# Reading a nanobody interface on an ArpU family regulator

## The site around Arg22

Arg22 is the residue to look for first. It sits on a helix of the target, the ArpU family phage packaging/lysis transcriptional regulator from Listeria, with two more basic residues, Arg18 and Lys21, close by in the sequence. The starting binder, a nanobody, reaches Arg22 with its third loop: Trp98 lies against it, and the backbones of Glu100 and Asp101 hydrogen-bond to it. Further along, the target offers the greasy Leu23 and Leu29, the aromatic Phe56 and Tyr33, and, in a loop near its end, the acidic Glu113.

Everything here is computed, not measured: structures are predicted, and each call of tighter or weaker binding comes from scoring their interfaces. Residues are numbered sequentially along each chain, so binder numbers may differ from standard antibody schemes.

Target: MEQLLPNVADIQYMPTVRAFKRLIESYQLQRKYEKFDKWPAVLSDYQLADDGCDPFGLGRTINQLDPLFREIIIKSFFYKKQDIAVMYDLPYEIAQFKRLKKKAVIEVAALLEIVVLKQA

Starting design: EVQLVESGGGLVQPGGSLRLSCTASGMDIDDQDVGWYRQAPGNQRELAATILVNGKRFYADSVKGRFTISRDKNTVYLQMNSLKPEDTAVYYCHLIAWIEDTEFNDYWGQGTQVTVSS

Co-folded model of the target and the binder:
Amino acid sequence: MEQLLPNVADIQYMPTVRAFKRLIESYQLQRKYEKFDKWPAVLSDYQLADDGCDPFGLGRTINQLDPLFREIIIKSFFYKKQDIAVMYDLPYEIAQFKRLKKKAVIEVAALLEIVVLKQA
Amino acid sequence: EVQLVESGGGLVQPGGSLRLSCTASGMDIDDQDVGWYRQAPGNQRELAATILVNGKRFYADSVKGRFTISRDKNTVYLQMNSLKPEDTAVYYCHLIAWIEDTEFNDYWGQGTQVTVSS
């Protein structure tokens, strides 16, 4: 039996991005309440350090992504850089980059089980 | 004025159960993110469980399998089973009230004491 994963066509992308951004706000707020920096140290290949505070398992989840997706997620959502700034060090044209960013967001949201699906 | 009210704390023996409740006055919380935090003496406050507006639940590793967060209308519950002495803490309800896309206010309850003592 094939395991069904959310098809991109079944996903409401912008509501999913909003859910992910809100989870990041909550993650950073919890880290603040525990007197940690807004995000952990960023190590080689954009791995997030295990500093003992990982609300929702967000850092562990980001570390499961391919290094390119980690870089896109961290720069776009932790550093809050615009696409042009994130692309500066990457060898992709804007259309390719936007497709990669969409894939990265969908993958991390799926791992966190926060993807927003279209209603039937 | 938004006020969060916790109830259900108390003294229980190890292995026992308690159910905490959190309600809000001044706003509905059925479409907001709600968490249960706890703080033992001498420790930092830590997040024990969260329920998101979409129903997704998250748990700290230390409580997984023993605690269940749930929502019924405007009440959020924390069912705590198989309680251990290390679960002794003041438990706080925490509300994130989203204003816009990522803007929010957050609110805390007064806390309810949970004591697990043999």
């Amino acid at each position: 039996m094939e395991q069904l994963l959310p098809n991109v066509a079944d996903i409401q992308y912008m509501p999913t991005v909003r859910a992910f951004k809100r989870l990041i706000e909550s993650y950073q707020l919890q880290r603040k309440y525990e007197k940690f920096d807004k995000w952990p140290a960023v190590l080689s290949d954009y791995q997030l350090a295990d500093d003992g505070c990982d609300p929702f398992g967000l850092g562990r989840t980001i570390n499961q992504l391919d290094p390119l997706f980690r870089e896109i997620i961290i720069k776009s959502f932790f550093y809050k850089k615009q696409d042009i700034a994130v692309m500066y060090d990457l060898p992709y044209e804007i259309a390719q980059f936007k497709r990669l960013k969409k894939k990265a967001v969908i993958e991390v949201a799926a791992l966190l089980e926060i993807v927003v699906l279209k209603q039937a | 004025e938004v006020q969060l009210v916790e109830s259900g704390g108390g003294l229980v023996q190890p292995g026992g159960s308690l159910r905490l409740s959190c309600t809000a006055s001044g706003m509905d919380i059925d479409d907001q993110d709600v968490g249960w935090y706890r703080q033992a003496p001498g420790n930092q406050r830590e997040l024990a469980a969260t329920i998101l507006v979409n129903g997704k639940r998250f748990y700290a590793d230390s409580v997984k399998g023993r605690f269940t967060i749930s929502r019924d209308k405007n009440t959020v519950y924390l069912q705590m089973n198989s309680l251990k002495p290390e679960d002794t803490a003041v438990y706080y309800c925490h509300l994130i009230a989203w204003i816009e896309d990522t803007e929010f206010n957050d609110y805390w309850g007064q806390g309810t004491q949970v004591t697990v003592s043999s």

Each round makes its replacements on the best design so far, the baseline.

## CDR1 and its neighbors at Glu113 and Arg22

The first round combines D33N in CDR1 with K56G in CDR2. In the starting design, Asp33 only grazes the target's Ser26, while Lys56 lies along Glu113 and forms a salt bridge with it. The variant is predicted to bind far more weakly, and the baseline stays as it is. No reliable pose emerges, so new contacts cannot be read. A likely contributor is that glycine has no side chain with which to answer the charge of Glu113.

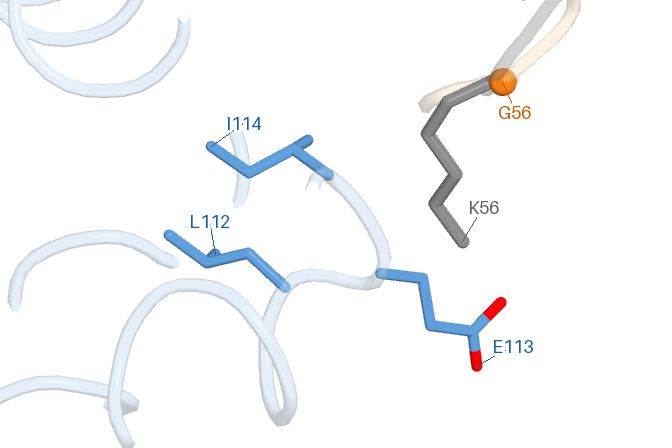
K56G near the target's Leu112, Glu113 and Ile114, with the old side chain in gray, the new one in orange and the target in blue, the variant laid onto the earlier pose. In every panel, a dashed line is a polar contact in that particular model; some don't hold up in repeat predictions, and the text doesn't count them.

The next round pairs D33E with E100D in CDR3. Asp33 has its slight contact with Ser26, and Glu100 touches the target through its backbone, hydrogen-bonded to Arg22. By the score this pair is far inferior, and neither replacement is kept. The pose is again too uncertain to interpret. Both changes preserve charge and alter only side-chain length, so the contacts offer no clear explanation.

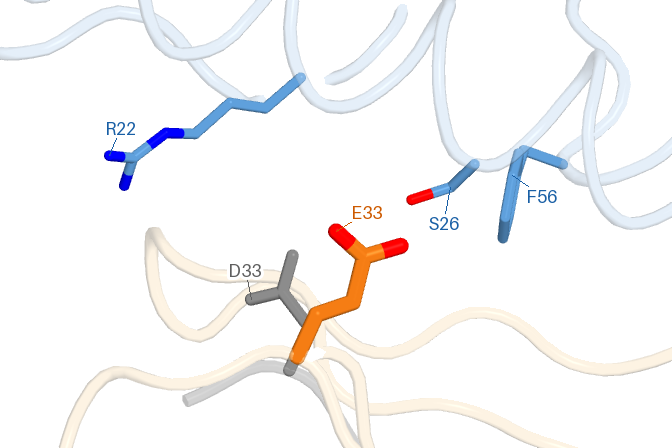
D33E beside the target's Arg22, Ser26 and Phe56, with the variant laid onto the earlier design's pose.

## The helix face at Leu29

I96E and F104N both fall in CDR3. Ile96 rests on the target's Ser26 and Leu29, and Phe104 also covers Leu29. Together the replacements are predicted to bind far more weakly, so the baseline is unchanged. The model settles on no dependable arrangement. The probable problem is polarity, since a charged and a polar side chain replace two greasy ones beside a leucine.

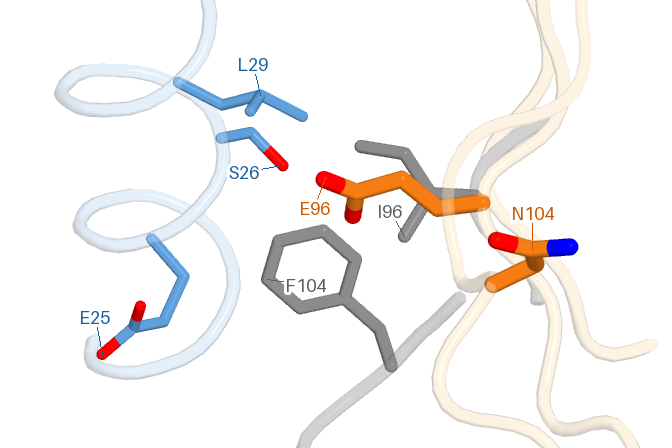
I96E and F104N near the target's Glu25, Ser26 and Leu29, with the variant laid onto the earlier design's pose.

The following round joins K56D with H94N. Lys56 holds its salt bridge to Glu113, and His94, in CDR3, lightly brushes Leu29 and Tyr33. The result is inferior by the score, though the drop is less severe than in the rounds before, and the baseline stands. Here the binder adopts a different pose: Asp56 sits loosely near the target's Gln82, and Asn94 near the target's Ile94. Aspartate carries the same charge as Glu113, which may help explain why the original contact is not retained.

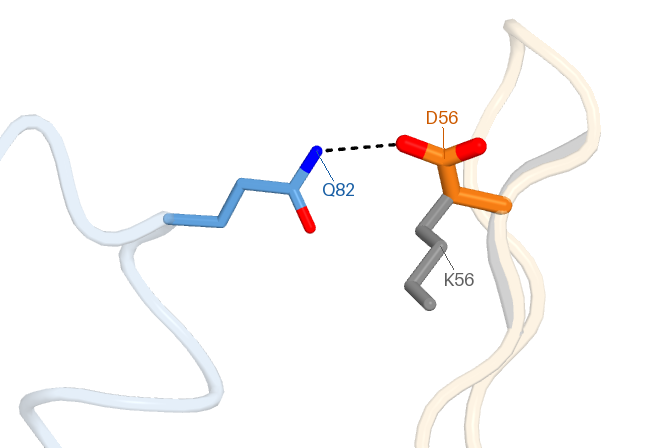
K56D near the target's Gln82, with the old binder laid onto the new pose.

I96V and F104H return to the pair of CDR3 residues over Leu29, where Ile96 also meets Ser26. This version is predicted to bind far more weakly and is dropped. Its pose cannot be trusted, so the new contacts remain unknown. Valine is smaller than isoleucine and histidine more polar than phenylalanine; either could weaken the greasy cover over Leu29, but the round does not separate them.

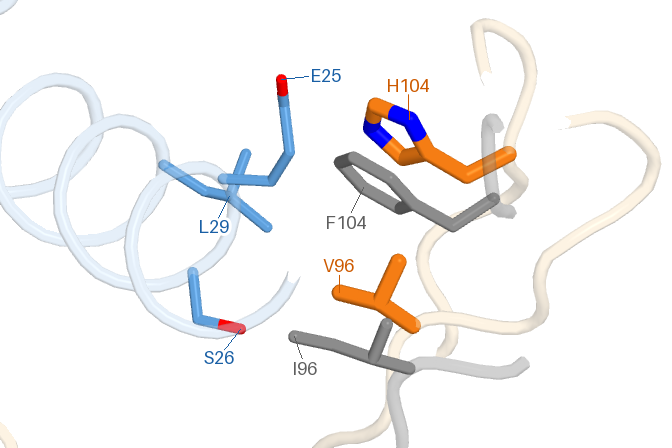
I96V and F104H near the target's Glu25, Ser26 and Leu29, with the variant laid onto the earlier design's pose.

Another round brings together F58Y in CDR2 and F104D in CDR3. Phe58 lies against the target's Leu23 and Phe56, while Phe104 covers Leu29. Far inferior by the score, the pair leaves the baseline untouched. Once more there is no trustworthy pose. The more disruptive-looking change is F104D, which would set a negative charge against Leu29, but that remains an inference because F58Y came with it.

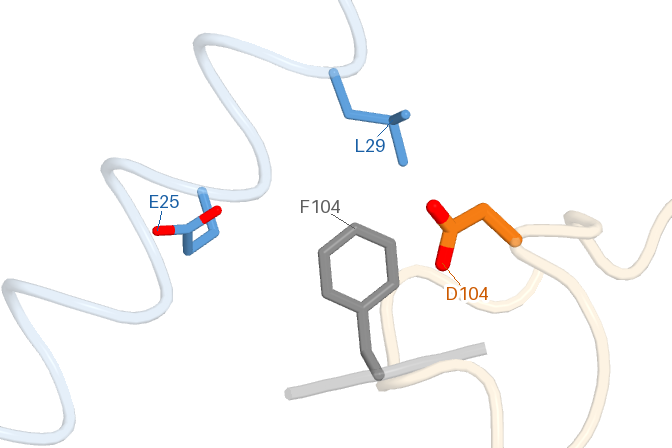
F104D near the target's Glu25 and Leu29, with the variant laid onto the earlier design's pose.

D101E and D106W are also CDR3 replacements. Asp101 hydrogen-bonds to Arg22 through its backbone; Asp106 touches Leu29 and hydrogen-bonds to Tyr33. The combination is predicted to bind far more weakly, and both original residues remain. With no settled pose, the loss cannot be traced to a contact. Tryptophan is much larger than aspartate, so crowding at position 106 is one plausible cause.

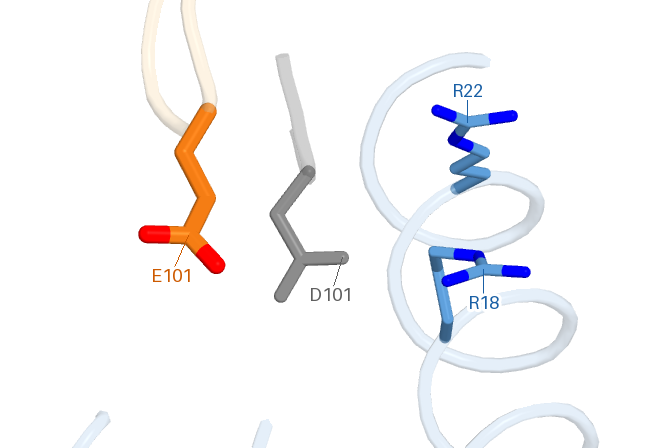
D101E near the target's Arg18 and Arg22, with the variant laid onto the earlier design's pose.

## Between Glu113 and Phe56

Now K56R is combined with F104Y. Lys56 pairs with Glu113, and Phe104 lies on Leu29. This design is superior by the score, and both replacements enter the baseline. Arg56 keeps the salt bridge to Glu113, and its side chain adds a hydrogen bond to the backbone of the target's Leu112. Tyr104 still covers Leu29, although framework Tyr37 loses its hydrogen bond to the target's Gln30. Arginine's larger, still positive side chain probably suits this spot, but the round cannot divide the credit.

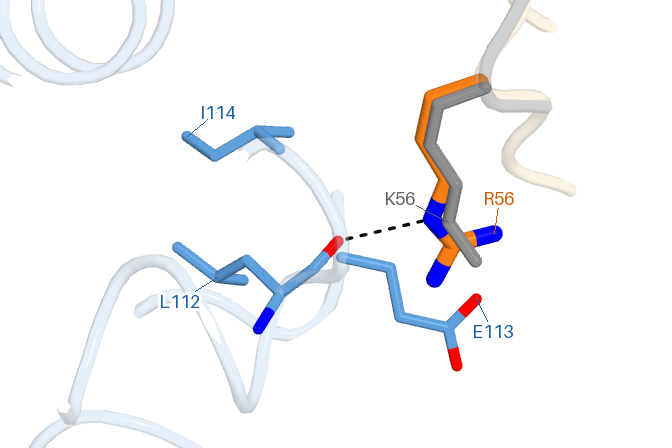
K56R near the target's Leu112, Glu113 and Ile114.

T50S in CDR2 and Y104R in CDR3 come next. Thr50 sits against the target's Phe56, and the newly adopted Tyr104 against Leu29. The new version is predicted to bind far more weakly, so threonine and tyrosine stay. Its pose is unresolved. A positive charge in place of an aromatic ring over Leu29 is a likely liability; serine's smaller size may also matter.

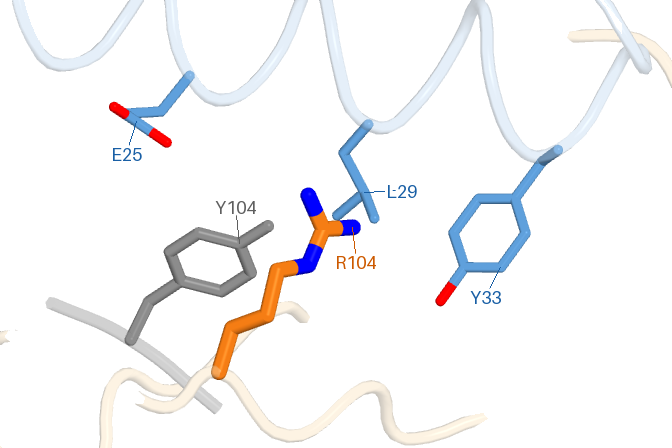
Y104R near the target's Glu25, Leu29 and Tyr33, with the variant laid onto the earlier design's pose.

T50V and L52Q alter two CDR2 neighbors. Thr50 touches Phe56, and Leu52 lies on the target's Leu23. By the score the double replacement is far inferior, and the baseline carries on unchanged. No firm pose shows where the new side chains go. Glutamine introduces a polar group where leucine met leucine, a reasonable partial explanation, though the effect of valine is not isolated.

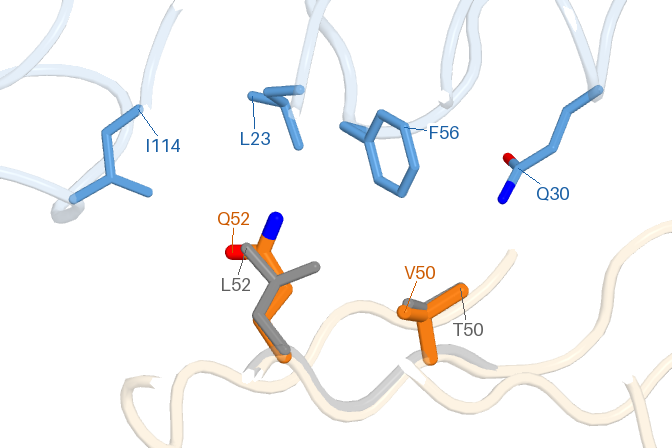
T50V and L52Q near the target's Leu23, Gln30, Phe56 and Ile114, with the variant laid onto the earlier design's pose.

L52M is then tried with N54D, also in CDR2. Leu52 contacts Leu23, and Asn54 just reaches the target's Ile114. The outcome is a large loss in predicted binding, and neither replacement survives. The interface is again modelled without confidence. Methionine remains greasy, whereas aspartate would bring a charge close to Ile114, so the latter is the easier suspect, though not a proven one.

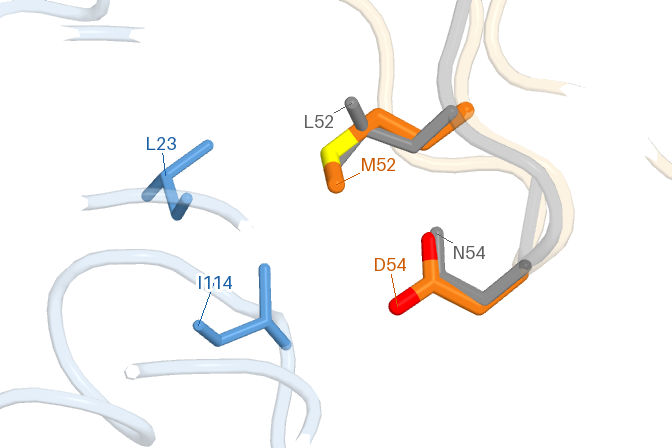
L52M and N54D near the target's Leu23 and Ile114, with the variant laid onto the earlier design's pose.

## From Ile114 to Tyr33

N54I and D106V replace two polar residues with greasy ones. Asn54 has only a light contact with Ile114; Asp106 touches Leu29 and hydrogen-bonds to Tyr33. The pair is predicted to bind more tightly and becomes part of the baseline. Ile54 now sits firmly against Ile114, a likely gain from matching greasy surfaces. Val106 merely skims Leu29 and Tyr33, but His94 takes up a hydrogen bond to Tyr33, and framework Gln44 reaches the target's Glu34. There are costs: Thr50 loses Phe56, Leu52 loses its close contact with Leu23, and framework Asp61 loses its salt bridge to the target's Arg60.

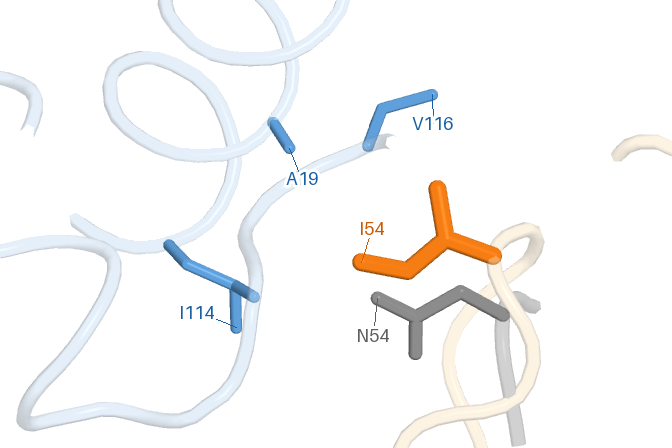
N54I near the target's Ala19, Ile114 and Val116.

V53Y in CDR2 is paired with Y104L in CDR3. Val53 slightly touches Arg22, while Tyr104 lies against Glu25 and Leu29. This variant is far inferior by the score, and the baseline is retained. Surprisingly, Tyr53 gains broad contact with the target's Arg18, Ala19 and Arg22, plus a hydrogen bond to the backbone of Ala19. Leu104, however, keeps only a faint contact with Glu25, and the Glu100 backbone bond to Arg22 disappears. Losing the aromatic ring at position 104 may contribute, but the contacts do not fully account for so large a drop.

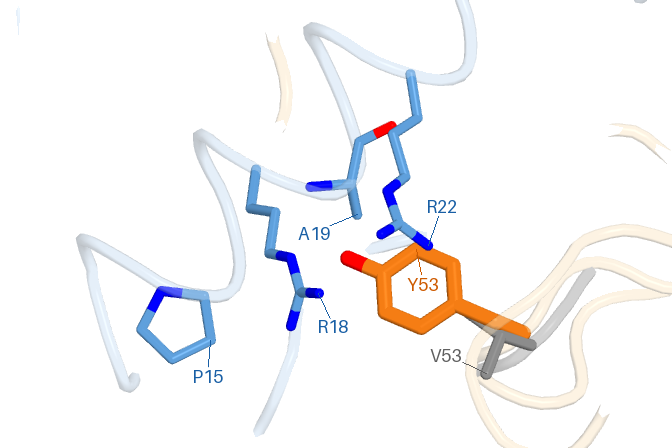
V53Y near the target's Pro15, Arg18, Ala19 and Arg22.

W98N and Y104F both act in CDR3. Trp98 covers Arg22 and Glu25, and Tyr104 lies against Glu25 and Leu29. Predicted binding becomes far weaker, so tryptophan and tyrosine remain. Asn98 makes no lasting contact with the target, whereas Phe104 still covers Leu29. The backbone bond from Glu100 to Arg22 is also lost, as are the contacts of Gln44 with Glu34 and the hydrogen bond from His94 to Tyr33. The smaller asparagine probably leaves the surface around Arg22 poorly covered.

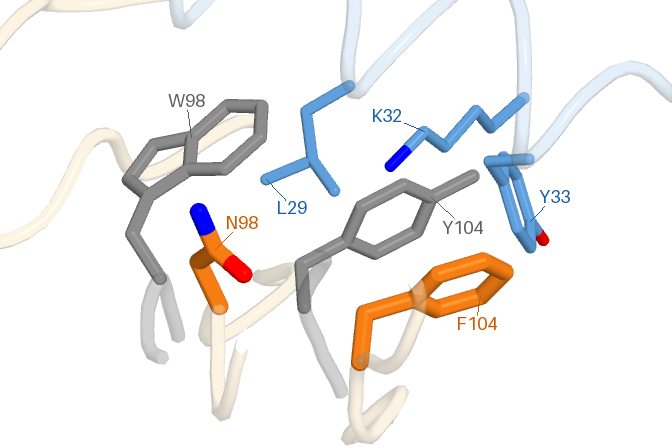
W98N and Y104F near the target's Leu29, Lys32 and Tyr33, with the old binder laid onto the new pose.

L52I in CDR2 comes with H94G in CDR3. By this point Leu52 has only slight contact with Leu23 and Ile114, while His94 touches Tyr33 and hydrogen-bonds to it. The result is superior by the score, and both replacements are carried forward. Ile52 still brushes Ile114, but Gly94 makes no steady contact. Elsewhere, the backbone of Arg45 bonds to Gln30, Ile54 reaches the target's Val116, and Asp61 regains its salt bridge to Arg60. Tyr37 loses Tyr33, and Tyr104 loses Glu25. These gains may outweigh the lost histidine contact, but why the two replacements bring them about is not clear.

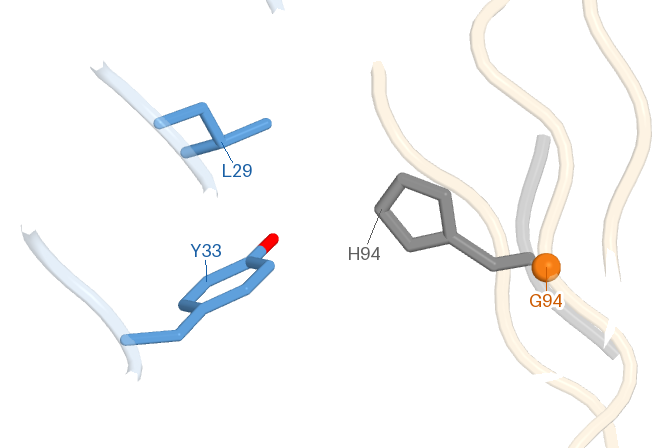
H94G near the target's Leu29 and Tyr33.

## The end loop and the helix beside it

R56V is matched with W98L. Arg56 forms a salt bridge to Glu113, hydrogen-bonds to the Leu112 backbone and touches Ile114; Trp98 covers Arg22 and Glu25. Together they are predicted to bind far more weakly, and the baseline holds. Val56 keeps only Ile114, Leu98 scarcely meets Glu25, and the whole pose shifts. Asp33 gains a salt bridge to Arg22 and a hydrogen bond to Ser26, yet the Gln44, Arg45 and Val116 contacts go. The loss of positive charge opposite Glu113 is a plausible part of the cause.

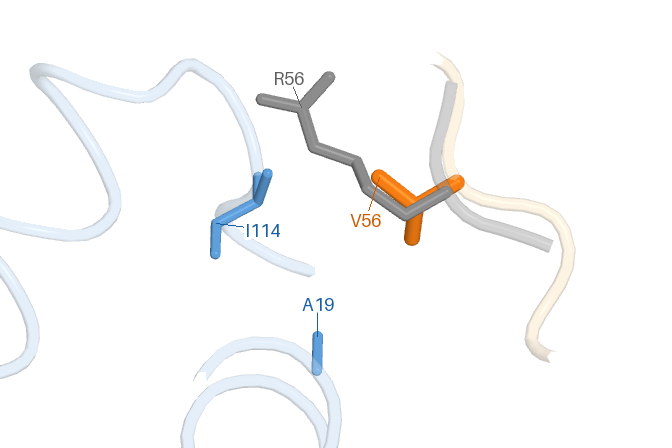
R56V near the target's Ala19 and Ile114, with the old binder laid onto the new pose.

D33E now appears beside I96F. Asp33 grazes Ser26, and Ile96 has slight contact with Ser26 and Leu29. By the score the variant is far inferior, and the original pair stays. No contacts can be read with confidence. Both new side chains are larger, so a tight fit may be disturbed, though the round cannot say at which position.

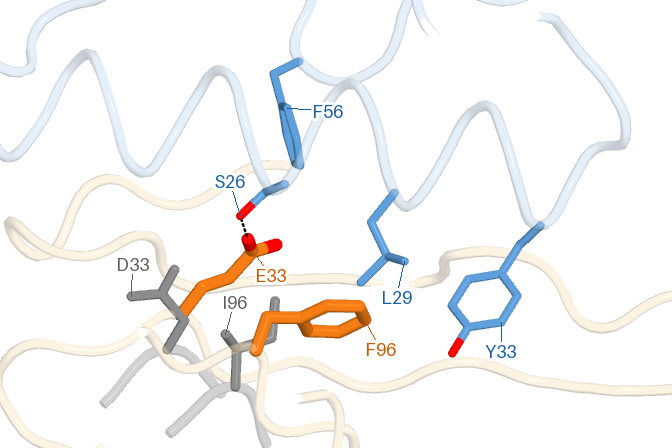
D33E and I96F near the target's Ser26, Leu29, Tyr33 and Phe56.

V53D and R56V change the charge pattern of CDR2. Val53 lightly touches Arg22; Arg56 has its salt bridge to Glu113 and its bond to the Leu112 backbone. This design is predicted to bind far more weakly and is set aside. Asp53 does form salt bridges with Arg18 and Arg22, and Asp33 forms one with Arg22, but the pose moves. Val56 touches only Ala19 and Ile114, while Leu47 loses Gln30 and Ile54 loses Ala19. The new charge pairs apparently do not make up for what is lost, including the one at Glu113.

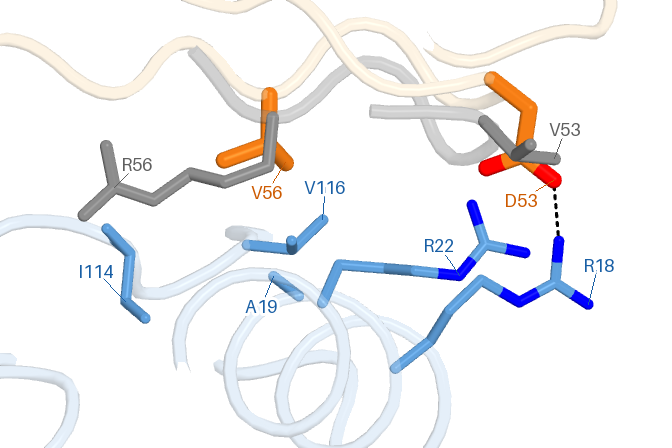
V53D and R56V near the target's Arg18, Ala19, Arg22, Ile114 and Val116, with the old binder laid onto the new pose.

I54V and F58Y make two modest-looking changes in CDR2. Ile54 lies against Ala19, Ile114 and Val116, and Phe58 against Leu23, Phe56 and Ile114. The score places the pair far below the baseline, which therefore stays. Val54 keeps Ile114 but not the other two; Tyr58 keeps Leu23 and Phe56 but not Ile114. Tyr37 gains contacts with Gln30 and Tyr33, while the Arg45 backbone bond to Gln30 is lost. Valine's smaller side chain probably covers less of the greasy patch.

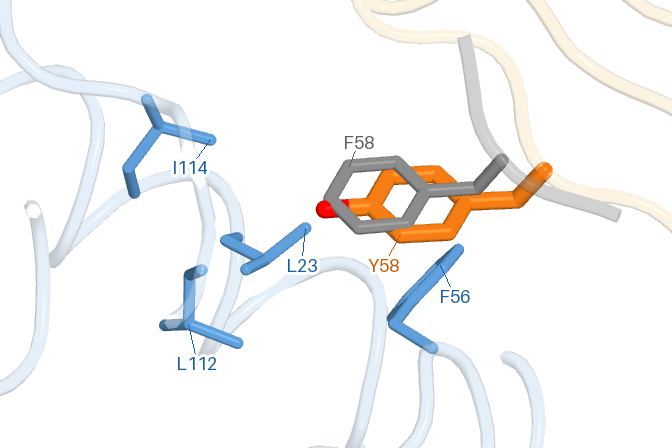
F58Y near the target's Leu23, Phe56, Leu112 and Ile114.

## The complete interface

The best design overall is the baseline formed by L52I and H94G on top of N54I, D106V, K56R and F104Y. It is predicted to bind far more tightly than the starting design, with a confidently modelled interface.

Best design: EVQLVESGGGLVQPGGSLRLSCTASGMDIDDQDVGWYRQAPGNQRELAATIIVIGRRFYADSVKGRFTISRDKNTVYLQMNSLKPEDTAVYYCGLIAWIEDTEYNVYWGQGTQVTVSS

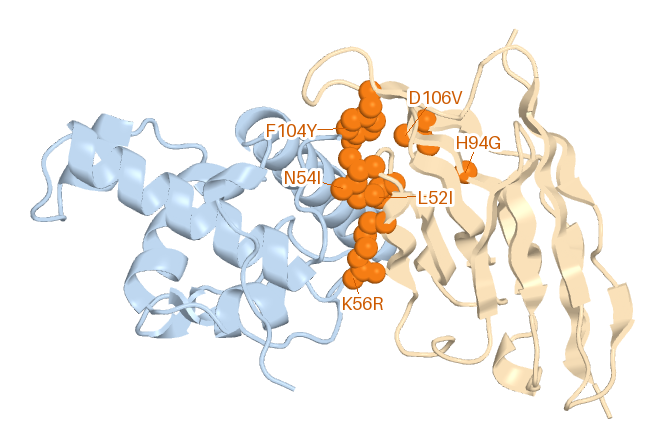
The whole final complex, with the target in pale blue, the binder in pale orange and the side chains that differ from the start as orange spheres.

## What this target wants from a binder

The predictions favor a positive side chain at position 56, facing Glu113. Lysine serves in the starting design and arginine in the best one, while every version with glycine, aspartate or valine there scores worse, always alongside another replacement. Next to it, position 54 appears to want a greasy side chain large enough to span Ala19, Ile114 and Val116. Isoleucine is the best found; aspartate and valine fare badly in their pairs.

Phenylalanine at position 58 covers Leu23, Phe56 and Ile114, and both pairs containing tyrosine there lose heavily. At position 52, leucine and isoleucine appear in successful designs, while glutamine and methionine do not.

In CDR3, the predictions favor tryptophan at position 98 over Arg22 and Glu25, and an uncharged aromatic, phenylalanine or tyrosine, at position 104 over Leu29. Isoleucine at position 96 is also best left alone, as are Glu100 and Asp101, whose backbones hold Arg22; Asp101 also forms a salt bridge with Arg18 in the best design. Positions 94 and 106 are more permissive: glycine and valine, respectively, are accepted there, although asparagine and tryptophan appear in losing pairs.

What to avoid, then, is charge against Leu29, loss of the positive group facing Glu113, and trimming the side chains that cover Arg22 or Ile114. Extra contacts are no guarantee either: tyrosine and aspartate at position 53 both gain them near Arg22, yet their designs score far worse. One untested opening remains in the framework, where the binder's Lys64 lies close to the target's Arg60, like charge near like. A neutral or acidic residue there would be a reasonable next idea, provided the neighboring salt bridge from Asp61 is preserved.